# Swapping side chains on a minibinder for an IS200-like transposase domain

The target was a transposase IS200-like domain-containing protein from a Dehalococcoidia bacterium, and the sequence used may represent just one domain of it.

Target sequence: MALYHVWFATKRRKWLLQGEVGEAATELIVAVAKEKNINLMECKTVVDHVHLLIAVADRTHLSKAMNLLKGATSRGLFQRFPDLKLDAGLNSFWQHRYAAKVVPETAAASVGQYIRTQWERLDRYER

Starting binder, 85 residues: SLIEFLEKNIDKSEEELDEAVTYAFKEGIGENDDDEDLVKFMREILELSKKSPKLAKNFLNFLKEQDDPLLNEIIKEAEEIVKSQ

This is the structural model for those sequences.
Amino acid sequence: MALYHVWFATKRRKWLLQGEVGEAATELIVAVAKEKNINLMECKTVVDHVHLLIAVADRTHLSKAMNLLKGATSRGLFQRFPDLKLDAGLNSFWQHRYAAKVVPETAAASVGQYIRTQWERLDRYER
Amino acid sequence: SLIEFLEKNIDKSEEELDEAVTYAFKEGIGENDDDEDLVKFMREILELSKKSPKLAKNFLNFLKEQDDPLLNEIIKEAEEIVKSQ
């Protein structure tokens, strides 16, 4: 098992993940992960991007899990909020790419805390 | 800029540099949704890495963790920089 910190943005970094849409995005990601037996340890949506902490067998399994999560949630969000299609582009709610970084088991708790408190850490690199 | 941010961090500890590279990459893919702009951004990091063996190795390892065919040529370029150091 390997632990990955994953980051990805909405298409064109549109500020879509606020209010009902943000809540629905989080709910859909968690629900799809549960349905597909993807071990999702943390999920935080923040205005225009998502942080995940996810446990998978290896990098190949991460790629499969991310394809499922992003595909299913994009479709679900456009179904629930059809007006968003004009703002998110042709057929994609999410940016195609995501960043992934392996997390040592000893760092899992601190990375989890970082994800849950994302707003409080934004200014570290904005100065 | 993200490049200036990285430049300010090249002399820090390996752990601090790792955090800076991770941050710059995450922000860079978000800011550069167009493939051509992203490749240009990645090459700017490669140029910076020529003056920092720690950055070059860290960035190469980070690139290899991504499963993205767009980065394959960038990975080859990073490998040559690391070998030259």

The target's site centred on strand residues W7, A9 and A99 to V102. Around them lay many basic side chains, including K11, R12, R13 and R97 in loops and R59 in a helix. The helical binder started with helix 2 against the strands and with acidic residues paired to the target's K11, R13, R97 and K101.

All structures and binding changes here are computational predictions, not experimental observations.

## 1. Q66E

When introduced into the starting binder, Q66E sharply impaired predicted binding. The binder's Q66, in helix 4, had hydrogen-bonded to the backbone of target A100, whereas the variant could not be placed reliably on the target. Glutamate has nearly the same shape but lacks the amide NH2, so losing a hydrogen-bond donor was a likely cause.

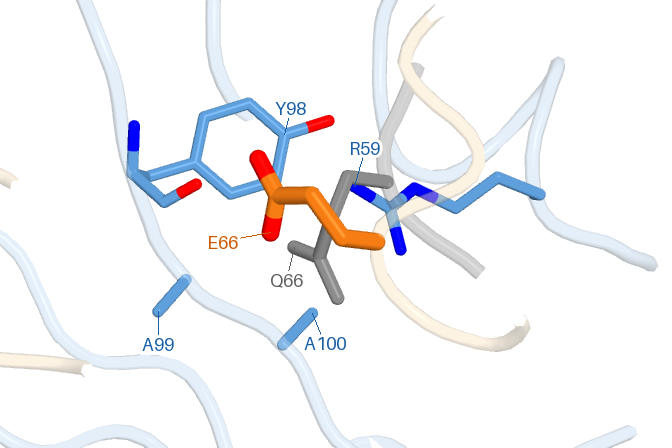
Q66E near target R59, Y98, A99 and A100, with the old side chain in gray, the new one in orange and target residues in blue. Only one of the repeated predictions is pictured each time, with dashes for its possible hydrogen bonds; the discussion ignores those that don't recur across predictions.

## 2. L70I

The modelled interface after L70I was about as stable as before. Both side chains, in the binder's helix 5, rested against target R97, suggesting that either branching pattern could cover the arginine's hydrocarbon stem. The starting design stayed in place.

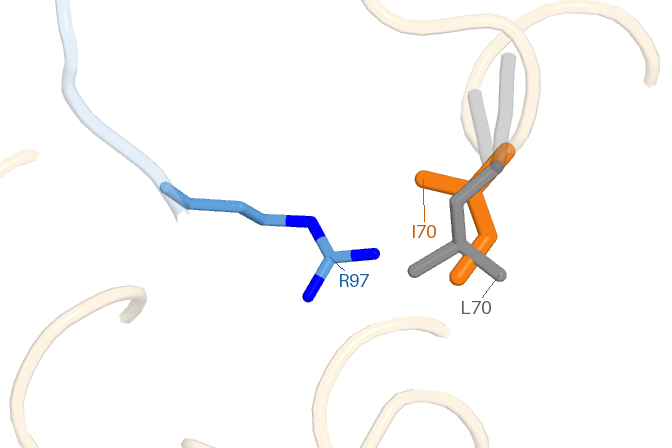
L70I beside target R97.

## 3. F25M

The predicted verdict on F25M was beneficial. In the binder's helix 2, F25 had lain against target A99, while methionine made no lasting contact. Binder I29 also lost its packing with target W7 and Y98.

The gains came further along the helix. Binder E27 added a backbone hydrogen bond to target R13 and a salt bridge to target R124, and binder E31 settled against R13. A flexible side chain may have let the helix sit differently. This became the best design so far.

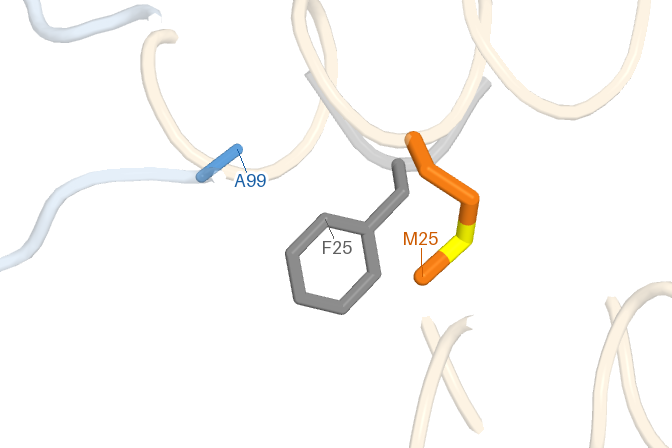
F25M beside target A99.

## 4. G30A

Adding G30A was predicted to raise binding substantially. Glycine in the binder's helix 2 had only grazed target W7, A9, R13 and Q95. Alanine packed against R13 and hydrogen-bonded through its backbone to Q95.

Binder T22, Y23 and I29 gained packing with target W7, Y125 and R97, respectively, although binder E27 lost its two new interactions and binder K26 lost contact with target A99. The methyl group probably filled a small gap while steadying the helix. F25M/G30A became the best design so far.

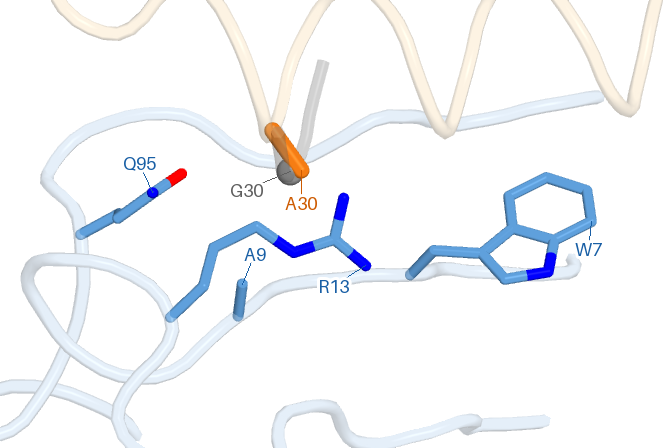
G30A among target W7, A9, R13 and Q95.

## 5. A30N

In this binder, A30N severely weakened predicted binding. Asparagine kept the backbone bond to target Q95 but packed against target F8 and A9 in place of R13. The space apparently suited a methyl group better than a larger polar amide, which is also less comfortable in a helix. Alanine stayed.

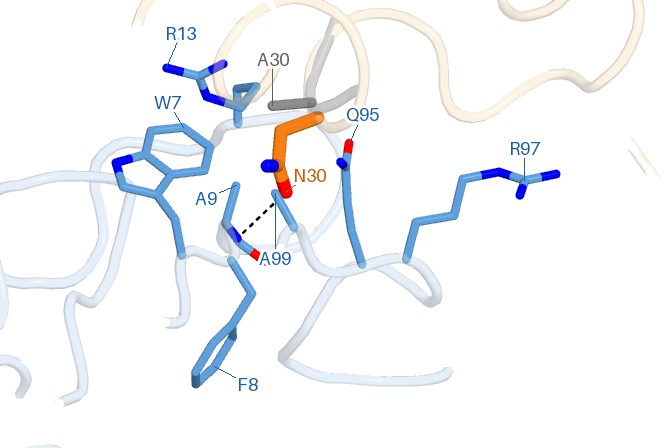
A30N with target W7, F8, A9, R13 and Q95.

## 6. E27K

After E27K, the interface was predicted to be much less stable. The binder's E27, in helix 2, had formed a salt bridge with target R13, and lysine put a positive charge beside that arginine instead. Neighbouring contacts shifted, with binder A30 gaining packing on target W7 and binder T22 losing it. Turning attraction into repulsion was the simplest explanation, and the swap was dropped.

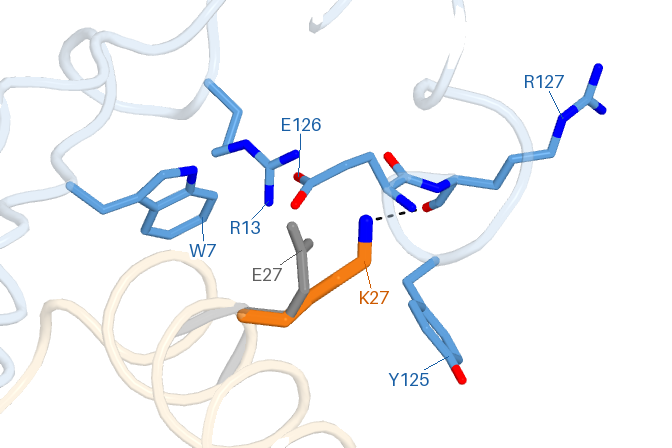
E27K near target W7, R13 and R127.

## 7. Q66M

Q66M came out as strongly detrimental in the prediction. In the best design so far, binder Q66 bonded to target R59 through its backbone and to the target's A100 backbone through its side chain. With methionine, no dependable binding arrangement emerged. Like glutamate, it offers reach without a side-chain donor, which again pointed to the amide. Glutamine stayed.

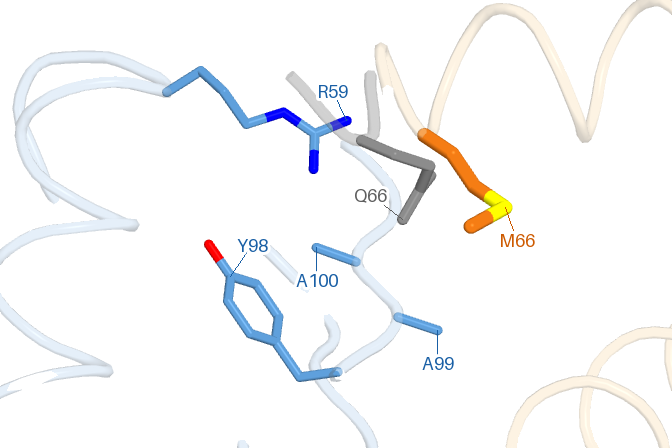
Q66M near target R59, Y98, A99 and A100.

## 8. D35Q

Introducing D35Q lowered expected binding steeply. The binder's D35, in helix 3, had made a salt bridge with target R97, and the variant's position on the target was uncertain. Losing the charge pair was a plausible cause, though the side chain also grew longer. The swap was not kept.

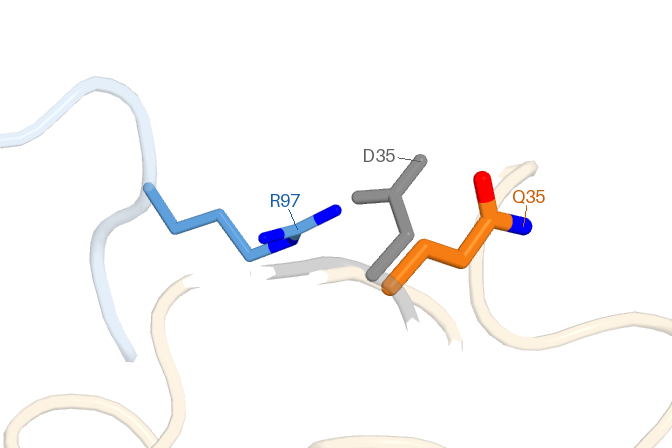
D35Q beside target R97, with the variant laid onto the earlier design's pose.

## 9. E65Q

Placed in helix 4, E65Q greatly impaired modelled binding. The binder's residue 65 kept its hydrogen bonds to target R59 and the V102 backbone, along with its packing on target K101. Only its packing on V102 disappeared, which seemed too little to explain the drop. Removing a negative charge near K101 and R59 may have mattered more. Glutamate was retained.

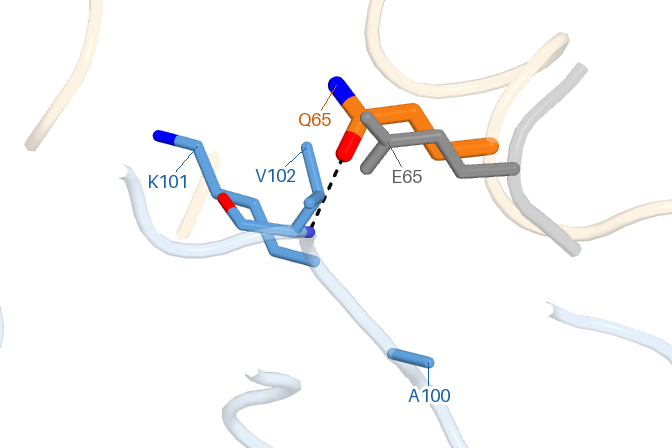
E65Q alongside target A100, K101 and V102.

## 10. D34A

The computed interface was less stable with D34A. Neither side chain at this binder loop position touched the target consistently, so contacts did not explain the result. Aspartate might have supported the turn into helix 3 or added general attraction to the basic site. It stayed.

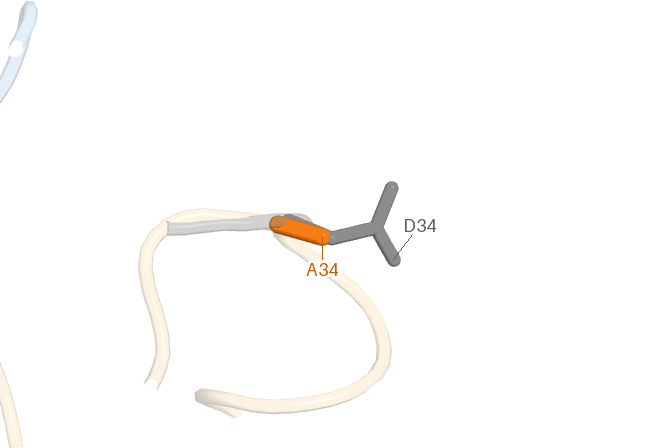
D34A, with no target residue close enough to be drawn.

## 11. Q66L

For Q66L, the predicted effect was highly detrimental. Where binder Q66 had bonded to target R59 and A100, leucine left the complex without a trustworthy pose. Its side chain cannot hydrogen-bond to the A100 backbone, so this fitted the reading from glutamate and methionine. The swap was discarded.

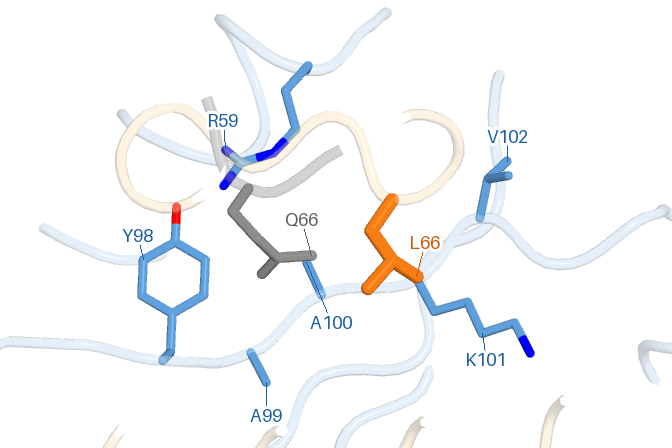
Q66L near target R59 and Y98 to V102, with the variant laid onto the earlier design's pose.

## 12. L38W

Swapping in L38W was predicted to reduce binding markedly. Both residues, in the binder's helix 3, lay against target R97. Elsewhere, the backbone bond to target Q95 moved from binder A30 to I29. Binder I29 and F62 gained packing on target Y98 and A99, respectively, while binder Y23 lost target Y125. The bulky indole may have nudged the helices out of their preferred fit, and leucine stayed.

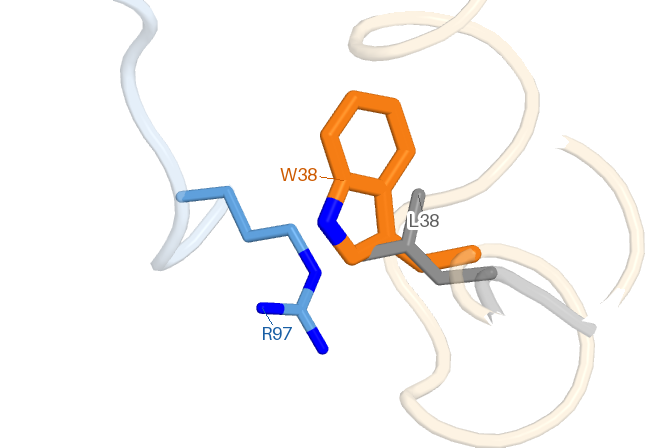
L38W beside target R97.

## 13. F62W

Built into this binder, F62W badly hurt predicted binding. Both rings, in helix 4, only brushed target A99 and A100. However, binder D33 lost its backbone bond to target R97, and binder E65 lost its packing on target K101. The larger ring seemingly disturbed its surroundings without adding useful contact, and it was not kept.

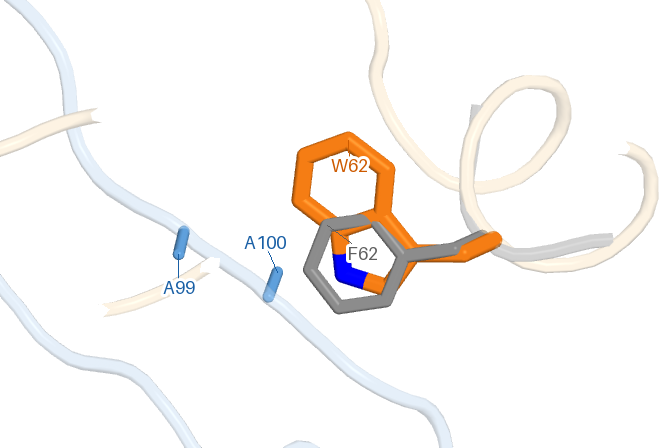
F62W near target A99 and A100.

## 14. D68E

With D68E, the interface was expected to be less stable. This binder loop residue kept its salt bridge to target R97, and binder D33 gained one there too. Binder F62 picked up packing on target K101, while binder Y23 lost target Y125. These contacts gave no clear explanation, though the longer side chain may have suited the loop less well. Aspartate stayed.

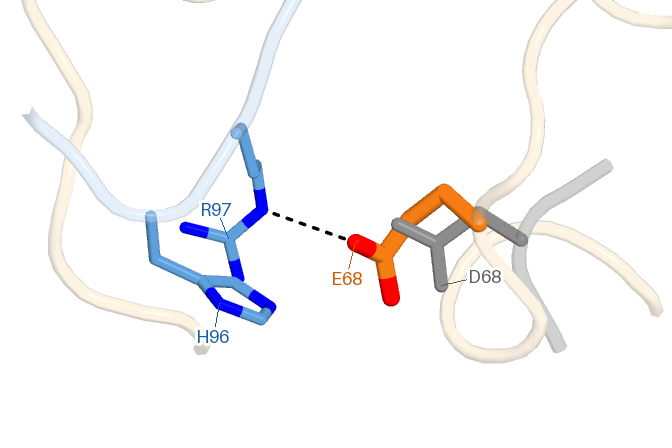
D68E near target H96 and R97.

## 15. L38F

The computed verdict on L38F was detrimental, though less so than for tryptophan. Phenylalanine packed on target R97 as leucine had, and binder D33 gained a hydrogen bond to the R97 backbone. No lost contact accounted for the decline, but the two aromatic swaps together suggested a growing penalty for bulk. Leucine was kept.

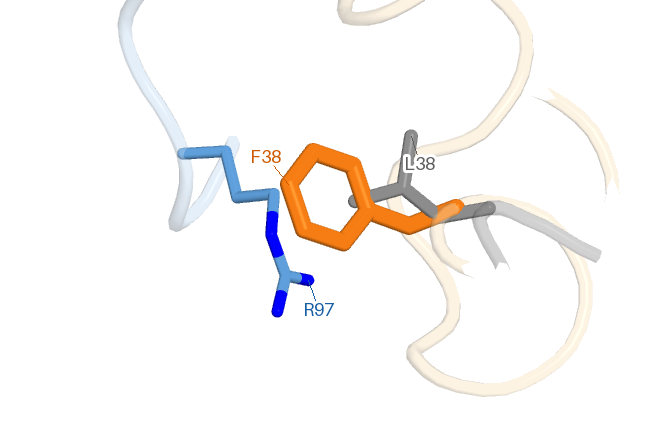
L38F beside target R97.

## 16. D33Q

Introducing D33Q raised predicted binding. In the loop after binder helix 2, D33 had a salt bridge with target K11, packing on target Q95 and a backbone bond to target R97. Glutamine gave up the bridge and that bond, but hydrogen-bonded to the backbones of target T10 and R12 while packing on K11 and Q95. The backbone bond to Q95 passed from binder A30 to I29, which lost its packing on R97.

The longer amide probably gained more from gripping the target loop's backbone than an exposed charge pair had provided. It was carried into the best design so far.

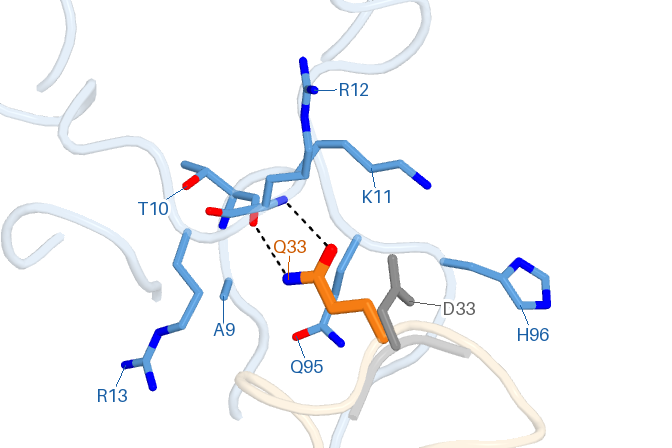
D33Q with target T10, K11, R12 and Q95.

## 17. Y23H

On that background, Y23H impaired predicted binding. Tyrosine in the binder's helix 2 had only skimmed target R127, and histidine skimmed target E126 and R127. Further away, binder Q33 lost its bond to target T10 and its packing on target K11, but gained a bond to target Q95. Binder I29 regained target R97 and handed its Q95 bond back to binder A30. The effect may have been indirect, through a looser hold on the target loop. Tyrosine stayed.

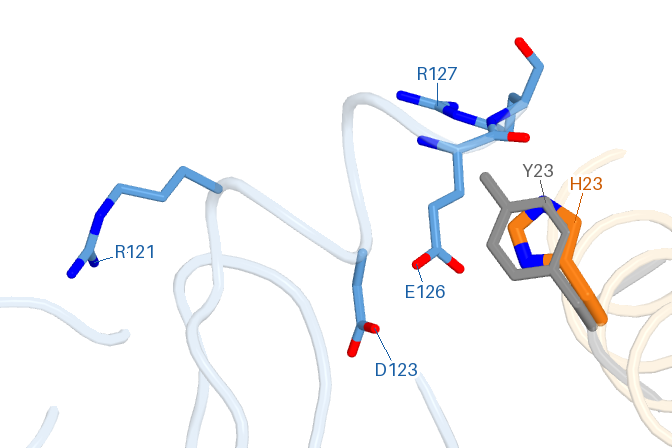
Y23H near target E126 and R127.

## 18. Q33M

The modelled interface after Q33M was far less stable. Methionine still packed on target K11 but lost the bonds to the target's T10 and R12 backbones and the contact with target Q95. Binder E31 also lost its salt bridge to target R13. Since methionine has similar reach and fared poorly, glutamine's advantage over aspartate likely depended on its amide as well as its length. Glutamine stayed.

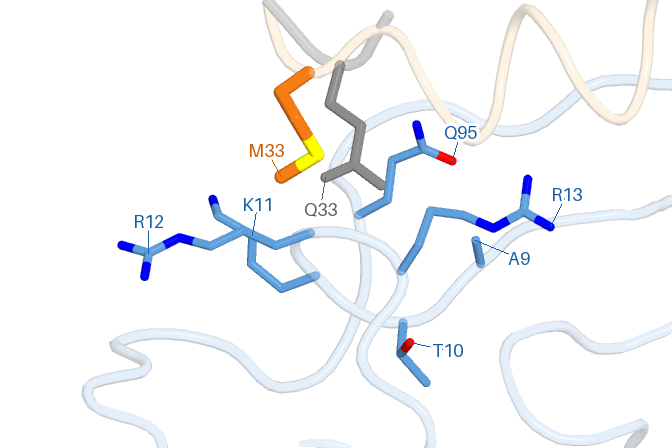
Q33M near target T10, K11, R12, R13 and Q95.

## What this target wants from a binder

The best design overall was F25M/G30A/D33Q, with a confidently modelled interface and much better predicted binding than the start.

Final sequence: SLIEFLEKNIDKSEEELDEAVTYAMKEGIAENQDDEDLVKFMREILELSKKSPKLAKNFLNFLKEQDDPLLNEIIKEAEEIVKSQ

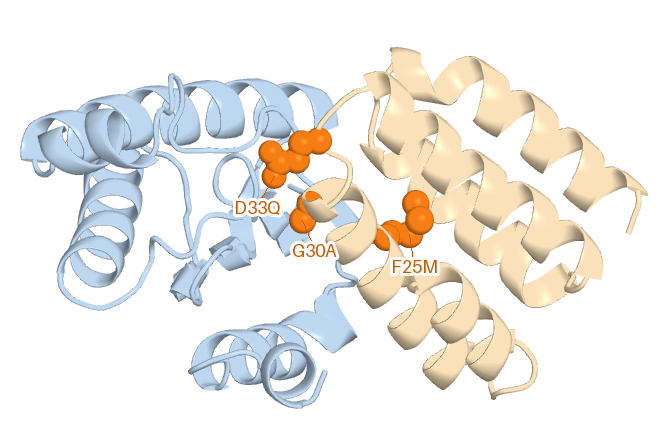
The final complex, with the target in pale blue, the binder in pale orange and side chains that differ from the start as orange spheres.

The predictions favored acidic side chains facing the target's basic ones: binder E27 at R13, binder D35 and D68 at R97, and binder E65 near K101. Binder D18 and E31 also paired with target K101 and R13, respectively, but were never varied. Where the partner was target backbone, glutamine was preferred, with binder Q66 bonding to A100 and binder Q33 to T10 and R12.

For the binder's nonpolar positions, the predictions favored modest size: alanine at 30 against target R13, leucine at 38 and leucine or isoleucine at 70 against target R97, and methionine over phenylalanine at 25. They argued against larger rings at 38 and 62, asparagine at 30, a positive charge at 27, neutral amides at 35 and 65, a longer acid at 68, and giving up either backbone-binding glutamine. Binder Y23 and D34 were also best left alone in these predictions, despite having little or no direct contact.